# Designing a minibinder against a Rap1a immunity protein domain

The target is a Rap1a immunity protein domain-containing protein from Alphaproteobacteria.

Target sequence: MKKKLVIFILPIFLIVNNSLSQEFSAYDLLKSCNNYKTWIDGNFEDPVDPQILFNMGKCQGIMETTGKVMLTLCIERKRNANINKQLTANLEGVKTITLVKEYVSRASKVTNLQKYNAQELLSVILSKRWPCR

Starting binder: MSLEEAAEKLKKALESGNEEEIEKALEELEKEMEKHSKEEVMEFAKKLLKEGVDSPKEPGFNFFDLGAIHFVAMVLQGKDPEEFLKNF

Modelled complex:
Amino acid sequence: MKKKLVIFILPIFLIVNNSLSQEFSAYDLLKSCNNYKTWIDGNFEDPVDPQILFNMGKCQGIMETTGKVMLTLCIERKRNANINKQLTANLEGVKTITLVKEYVSRASKVTNLQKYNAQELLSVILSKRWPCR
Amino acid sequence: MSLEEAAEKLKKALESGNEEEIEKALEELEKEMEKHSKEEVMEFAKKLLKEGVDSPKEPGFNFFDLGAIHFVAMVLQGKDPEEFLKNF
């Protein structure tokens, strides 16, 4: 059980980070999540080309993966206080769309958004909004 | 088999946590996607995205939502999904 959980969490976290290297900044995530939010707000009726579809998938995938990792670490932090708080968030029951909207709202107010790694900024936003405590 | 059946198989494999079962289910989904038109695959991916909108965060891992969307997106862009698996 523990080995399988670590096996799934670690590779996905590494893949998200690799996909978010120099070419996937916090600005890129904002664009991708705006594509997803706009499609949702338009009642799923707006036309979607393959690139927009890919961007929406990136947004959903990053929100799902990061959210699950941060929630899992929040629960694990109760047994291991050495886990960094900024990697944790109390996200139980929080919907994917809620994460998307929070990121879009907060990231859109950040100057020089392209300077930040998407995963790092997302973690800060989620840990502050839903503190593990 | 259908896209829906292949995706359901992957979902069950992810819930089991069995690495061999997950790998087989991913291969089956990829092959099933190659049997369908681009439009059919895109409509399927849109369906998955709609279903994920209200997905609540729960402890544990649900790889299906991430894997299926990213897998479909990689295929649509001509990327090799097996490169994803080789890096683990």
């Amino acid at each position: 059980m523990k080995k399988k959980l670590v096996i799934f969490i670690l590779p996905i976290f590494l893949i998200v980070n690799n996909s978010l290297s120099q070419e996937f900044s916090a600005y890129d995530l904002l664009k991708s999540c705006n594509n997803y939010k706009t499609w949702i707000d338009g009642n799923f009726e707006d036309p979607v080309d393959p690139q927009i579809l890919f961007n929406m998938g990136k947004c959903q995938g990053i929100m799902e993966t990061t959210g699950k990792v941060m929630l899992t670490l929040c629960i694990e932090r109760k047994r291991n206080a050495n886990i960094n708080k900024q990697l944790t968030a109390n996200l139980e029951g929080v919907k994917t769309i809620t994460l998307v909207k929070e990121y879009v709202s907060r990231a859109s107010k950040v100057t020089n958004l392209q300077k930040y790694n998407a995963q790092e900024l997302l973690s800060v936003i989620l840990s502050k909004r839903w503190p593990c405590r | 088999m259908s896209l829906e059946e292949a995706a359901e198989k992957l979902k069950k494999a992810l819930e089991s946590g069995n690495e061999e079962e997950i790998e087989k289910a991913l291969e089956e989904l990829e092959k099933e996607m190659e049997k369908h038109s681009k439009e059919e695959v895109m409509e399927f991916a849109k369906k998955l995205l709609k279903e994920g909108v209200d997905s609540p965060k729960e402890p544990g891992f649900n790889f299906f939502d991430l894997g299926a969307i990213h897998f479909v997106a990689m295929v649509l862009q001509g990327k090799d999904p097996e490169e994803f698996l080789k890096n683990f």

All structures and binding effects here are computed predictions rather than measurements.

## The third helix and its neighbors

The first variant combines K46W, V53L and D54Q. In the parent, the starting binder, Lys46 rests on target Trp39 and Val48, Val53 on target Tyr36, Ile40, Phe44 and Ile97, and Asp54 on target Lys95. Computationally, the variant binds far less well and has no reliable pose. Crowding or loss of charge could be responsible.

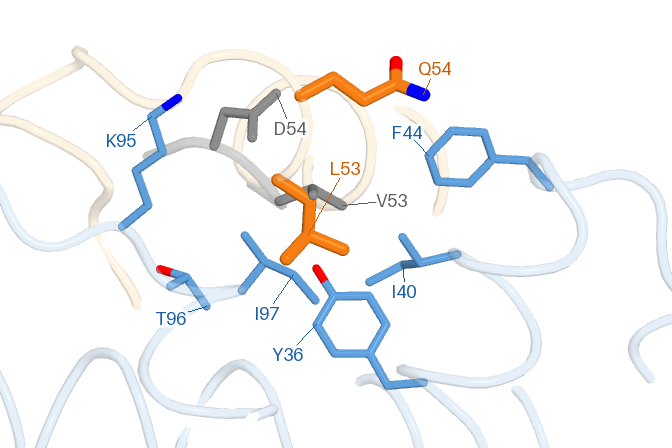
V53L and D54Q, laid onto the parent's pose near target Tyr36, Ile40, Phe44 and Lys95, with old side chains gray, new ones orange and target residues blue. Only one of the repeated predictions is pictured each time, with dashes for its possible hydrogen bonds; a bond that most other predictions lack is treated as absent in the text.

Next come L49F, D54Y, A73E and F84L. Binder Leu49 nestles among target Tyr36, Trp39, Met56 and Gln60, Asp54 meets target Lys95, Ala73 meets target Phe54, and Phe84 has no steady partner. The changes greatly weaken the predicted interaction, leaving the placement uncertain. A ring may not fit leucine's niche, though no change is isolated.

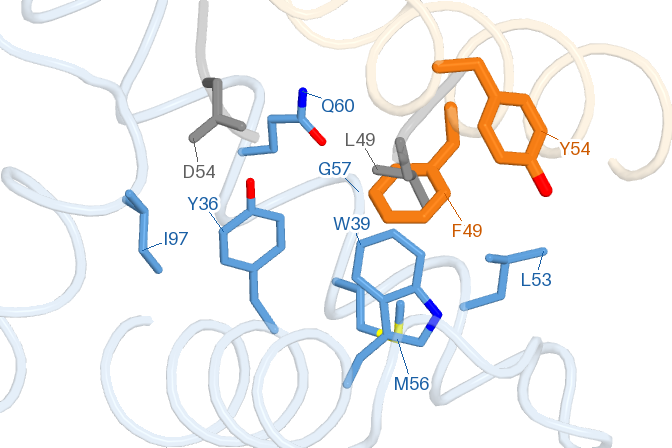
L49F and D54Y, with target Tyr36, Trp39, Met56, Gln60 and Ile97.

Consider E19K, M42N, N62G and V72L. Binder Met42 lies against target Asp49, Pro50 and Leu53, and Asn62 against target Lys68; the other two have no lasting contact. With these changes, predicted binding goes down. The pose shifts, Asn42 keeps only target Leu53, and Gly62 loses its partner. Shorter side chains probably cover too little surface.

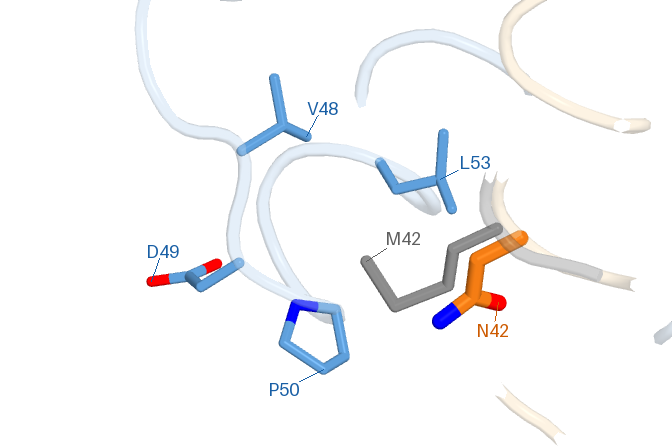
M42N beside target Val48, Asp49, Pro50 and Leu53.

Another variant carries S16Q, K50Y, E58D and F88M. Binder Lys50 lies on target Trp39 and Phe44, Ser16 grazes target Lys4, Glu58 grazes target Lys68 and Leu71, and Phe88 has no regular partner. The set badly hurts modelled binding, and no dependable pose emerges. Lys50, having the most contact to lose, is a plausible suspect.

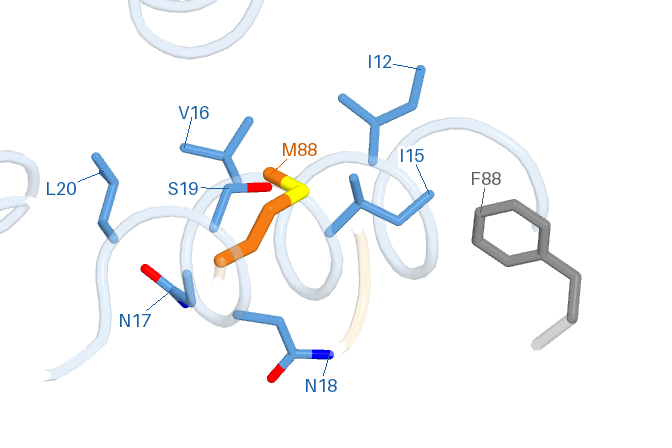
F88M, laid onto the parent's pose near target Ile12, Ile15 and Asn18.

D54L alone replaces the binder aspartate that touches target Lys95. In the calculation, this variant compares very unfavorably with the parent and cannot be placed with confidence. Leucine is similar in size but uncharged, which suggests that an acidic or polar group matters beside the lysine.

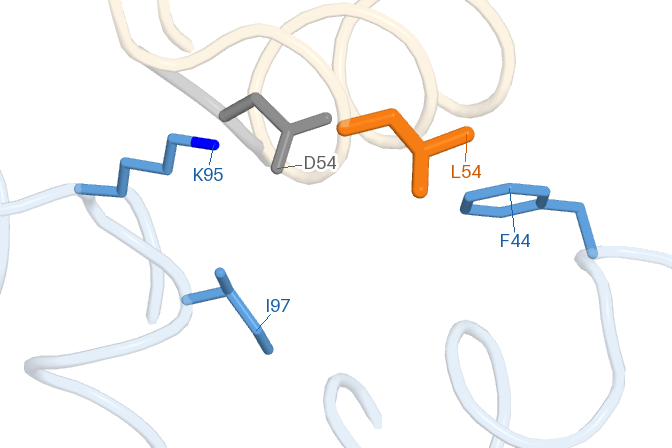
D54L, overlaid on the parent's pose with target Phe44, Lys95 and Ile97.

## The loop and the adjoining helices

Now take S55K, E58Q and I69V. Binder Ser55 hydrogen-bonds through its backbone to target Thr96, Glu58 brushes target Lys68 and Leu71, and Ile69 sits on target Gly57. The predicted interaction is essentially unchanged, and the parent stays. Lys55 keeps the bonds, presumably because they need no particular side chain. In a shifted pose, Val69 only skims target Gly57, while binder His70 gains contact with target Phe54.

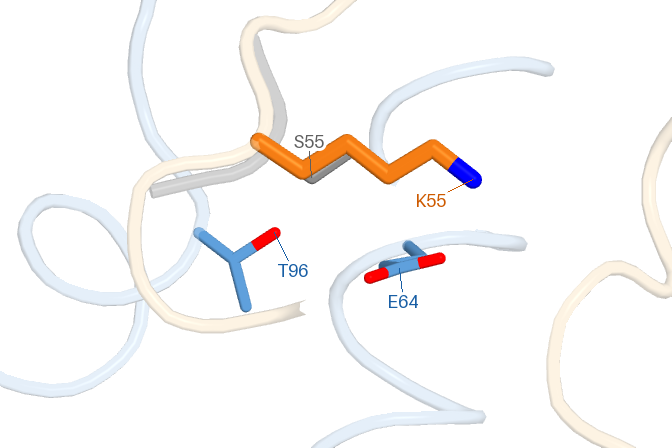
S55K with target Glu64 and Thr96.

A45L, L49S, P56E and H70Y alter the binder's contacts with target Leu53, the Tyr36 and Trp39 niche, Gly93 and the Gly57 backbone, respectively. When they are applied, computed binding falls. The binder docks differently: Leu45 loses the target, Ser49 retains only target Trp39, and Tyr70 moves to target Pro50 and Leu53. Serine probably leaves leucine's niche underfilled.

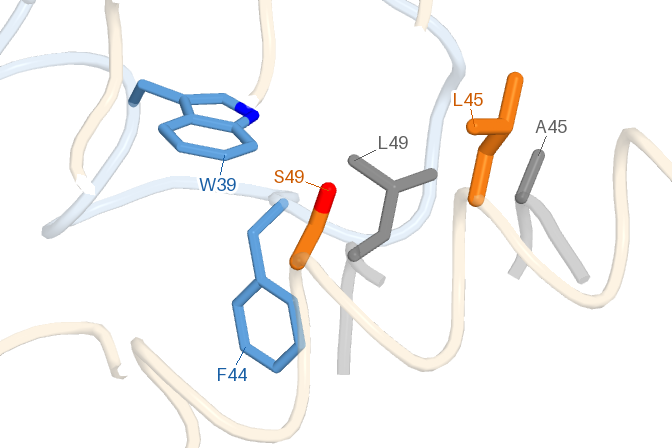
L49S and A45L near target Trp39 and Phe44, with the old binder laid onto the new pose.

The next changes are K46R, L49V, K57R and D65E. Binder Lys46 and Leu49 both touch target Trp39, Lys57 forms a salt bridge with target Glu64 amid nonpolar contacts, and Asp65 has no steady partner. Together they severely hurt predicted binding and leave the pose unresolved. All four preserve chemical class, so shape seems to matter too.

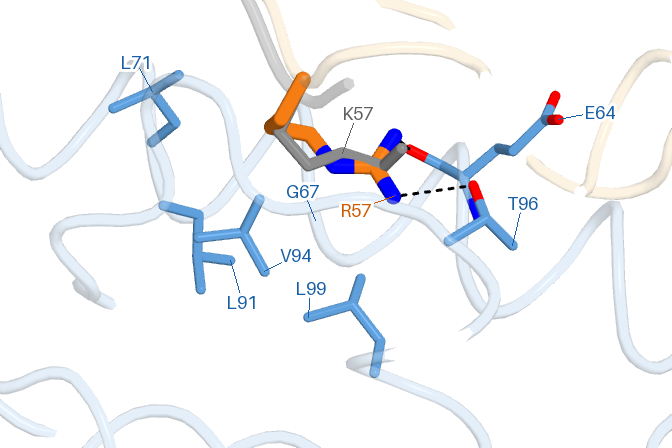
K57R among target Glu64, Gly67, Leu91, Thr96 and Leu99.

K50S, E58R and F88M remove the binder lysine on target Trp39 and Phe44, reverse a charge near target Lys68, and replace a phenylalanine without stable contacts. Computationally, binding is much poorer, with no trustworthy pose. Both failed variants at position 50 also carry F88M and alter Glu58, so the lysine cannot be singled out.

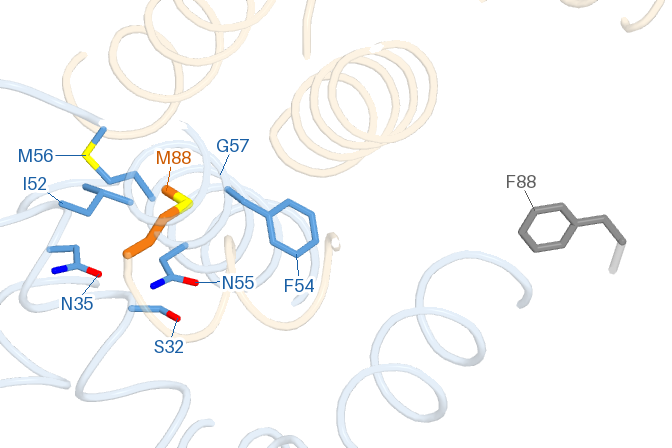
F88M, overlaid on the parent's pose near target Ile52, Phe54 and Asn55.

F64Y adds a hydroxyl to a binder ring that has no persistent target contact. It leaves the predicted interaction about where it was and is not kept. The pose shifts, but Tyr64 likewise finds no partner, which probably explains the indifference.

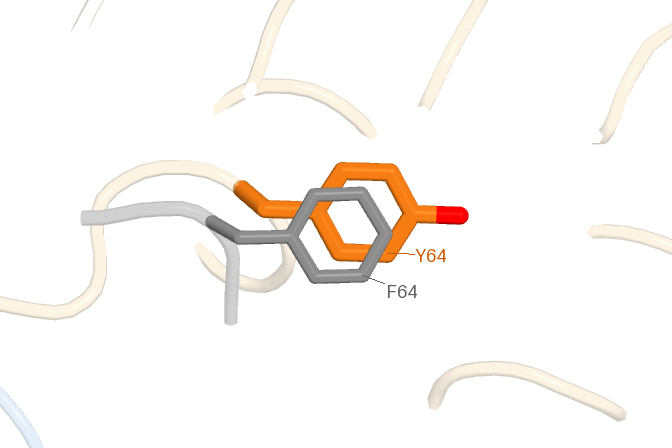
F64Y, with no target residue close enough to be drawn.

L66T changes the fourth-helix binder residue lying on target Gly61. With it, predicted binding goes up, and this variant becomes the parent. Thr66 still touches Gly61, while the pose shifts and binder Asn62 gains hydrogen bonding to target Lys68. Glycine exposes the target's backbone, and a shorter side chain may let the helices settle together better.

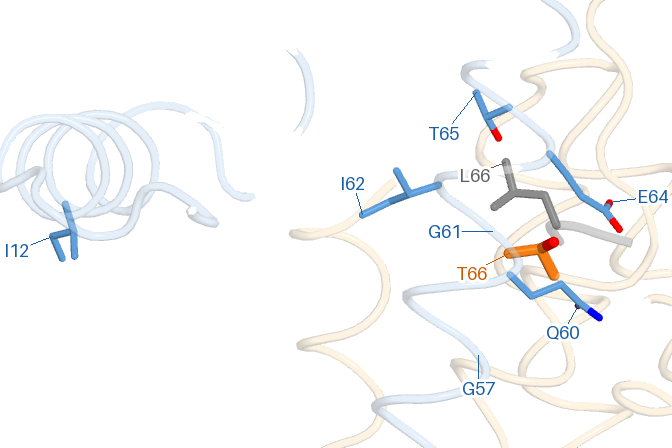
L66T with target Gly57, Gln60, Gly61, Glu64 and Thr65.

On this parent come D54E, E58D, H70D and D80S. Binder Asp54 touches target Lys95, Glu58 skims target Lys68 and Leu71, His70 now only grazes target Phe54 and Lys58, and Asp80 has no steady contact. The combination helps modelled binding and is carried forward. Asp58 hydrogen-bonds to the backbone of target Gly93, and Asp70 rests on target Phe54 and Gly57, where nearby target Lys58 may welcome its charge.

These gains apparently outweigh several losses, including binder Asn62's side-chain bond to target Lys68, though none is isolated. Glu54 stays acidic but leaves target Lys95, so that particular contact seems dispensable.

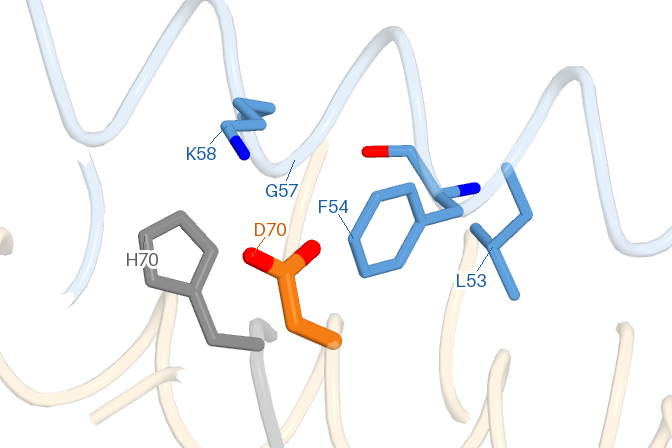
H70D with target Leu53, Phe54, Gly57 and Lys58.

## The nonpolar patch and the loop beside it

Now consider K46I, K50L and T66S. Binder Lys46 contacts target Trp39 and Val48, Lys50 target Phe44, and Thr66 target Gln60 and Gly61. The variant is computed to bind far less well than its parent and lacks a credible pose. Branched residues may imitate lysine's long, flexible chain poorly, or threonine's methyl group may be missed.

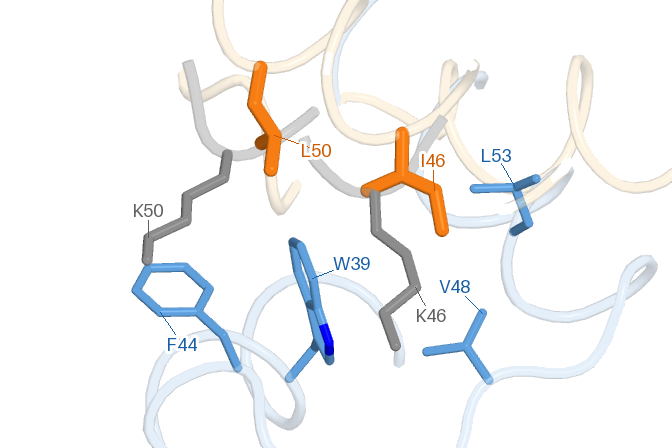
K50L and K46I, laid onto the parent's pose near target Trp39, Phe44 and Val48.

M42H replaces the binder methionine spanning target Val48, Asp49, Pro50 and Leu53. This single change sharply weakens the predicted interaction. His42 touches only Val48, hydrogen-bonding to its backbone. As with asparagine, a shorter polar residue seems unable to replace methionine's broad coverage, even with a new bond.

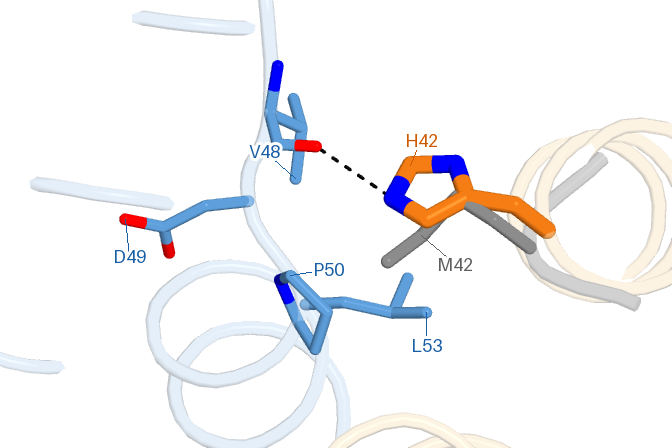
M42H beside target Val48, Asp49, Pro50 and Leu53.

L49N alters the binder leucine among target Tyr36, Trp39, Met56 and Gln60. If it is applied, predicted binding drops steeply and the placement becomes uncertain. Asparagine roughly matches leucine's shape, so the likely cost is putting a polar amide into a largely nonpolar niche.

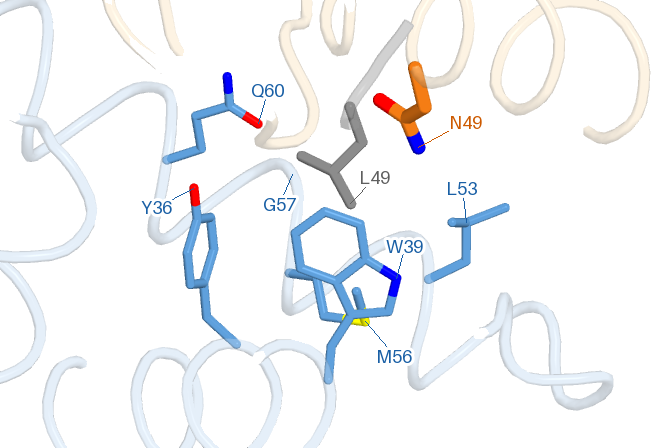
L49N among target Tyr36, Trp39, Met56 and Gln60.

M42F, K46R, L49F and D58E change three binder residues covering the patch around target Trp39 and Val48, plus the aspartate bonded to target Gly93. They greatly hurt computed binding, and no convincing pose is found. Blame cannot be assigned, but nonpolar character alone may not suffice at positions 42 and 49.

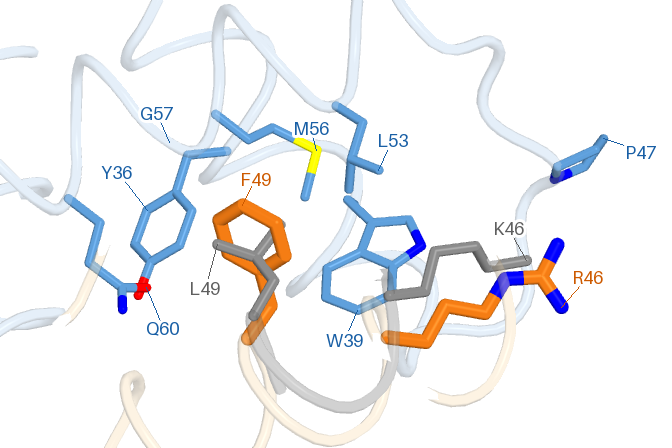
L49F and K46R with target Tyr36, Trp39, Pro47 and Met56.

Next are D58E, G60A and N87E. Binder Asp58 bonds to target Gly93, the Gly60 backbone bonds to target Glu64, and Asn87 brushes target Asn18. Computationally, the variant compares unfavorably with the parent. Glu58 merely grazes target Lys68 and Leu71, while Ala60 turns to target Lys68 and Thr72. The longer acid and added methyl probably disturb the loop's fit.

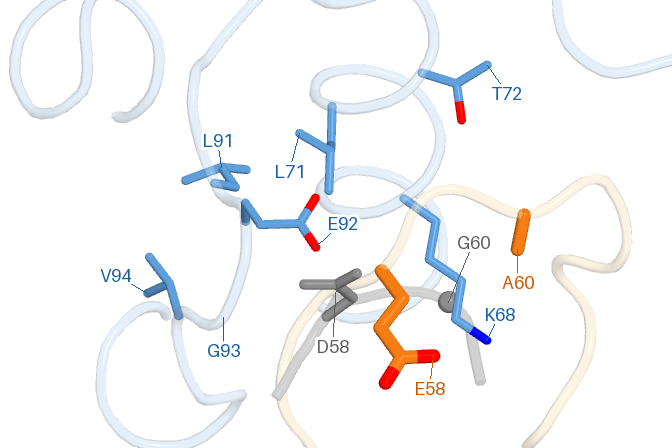
D58E and G60A near target Lys68, Leu71, Thr72 and Gly93.

Another variant combines V53A, V72I and P81V. Binder Val53 sits on target Tyr36, Ile40 and Phe44, Val72 skims target Leu53, and Pro81 has no steady partner. The changes strengthen the predicted interaction and are kept. Ala53 retains Tyr36 and Ile40, and the backbones of binder Ala53 and Leu49 now both bond to target Tyr36, with Leu49 giving up its bond to target Gln60. Binder Glu54 reaches target Phe44, and binder Asn62 bonds to target Glu64. Ile72 and Val81 gain no contacts, so closer approach at alanine is a plausible but unisolated explanation.

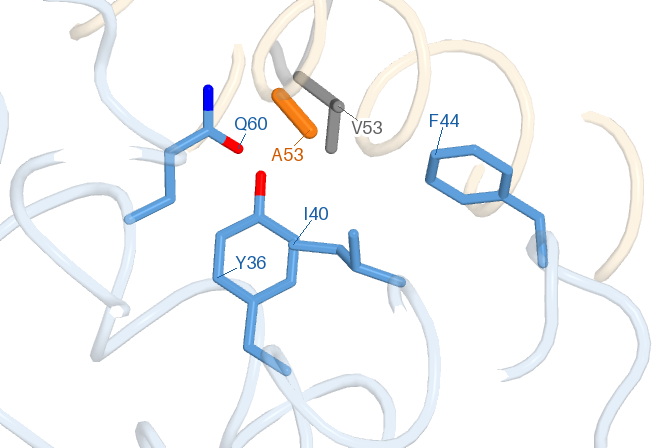
V53A with target Tyr36, Ile40, Phe44 and Gln60.

## The whole interface

This last variant is the best overall, carrying V53A, D54E, E58D, L66T, H70D, V72I, D80S and P81V. It is predicted to bind far better than the starting design, with a confidently modelled interface.

Final binder: MSLEEAAEKLKKALESGNEEEIEKALEELEKEMEKHSKEEVMEFAKKLLKEGAESPKDPGFNFFDTGAIDFIAMVLQGKSVEEFLKNF

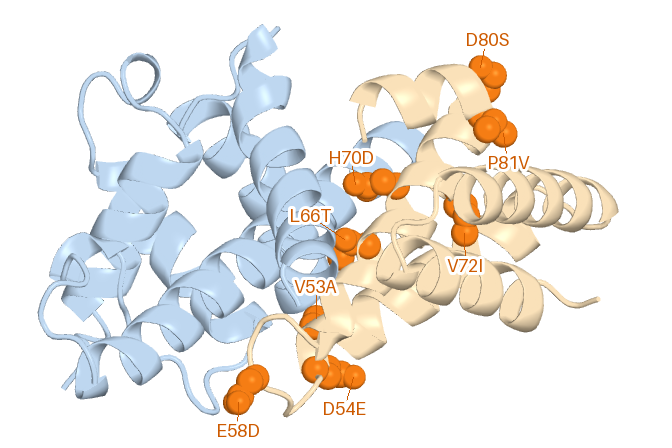
The final complex, with the target pale blue, the binder pale orange and side chains that differ from the start as orange spheres.

On the binder's third helix, the predictions favor flexible, nonpolar Met42 across target Val48 to Leu53, and Leu49 against target Tyr36, Trp39 and Met56. Polar replacements are costly at both. With less certainty, they favor long lysines at 46 and 50 over the target's aromatic rings, a small residue at 53 and an acid at 54.

In the binder's loop, they favor short Asp58 reaching target Gly93 and Gly60 offering its backbone to target Glu64. On the fourth helix, they favor compact Thr66 against target Gly61, the only gain isolated by a single change, and probably Asp70 beside target Lys58, while Ile69, Ala73 and Met74 cover target Leu53 and Phe54. The predictions argue against leucine at 54, added bulk at 49 or 53, and trading broad nonpolar contact for a hydrogen bond.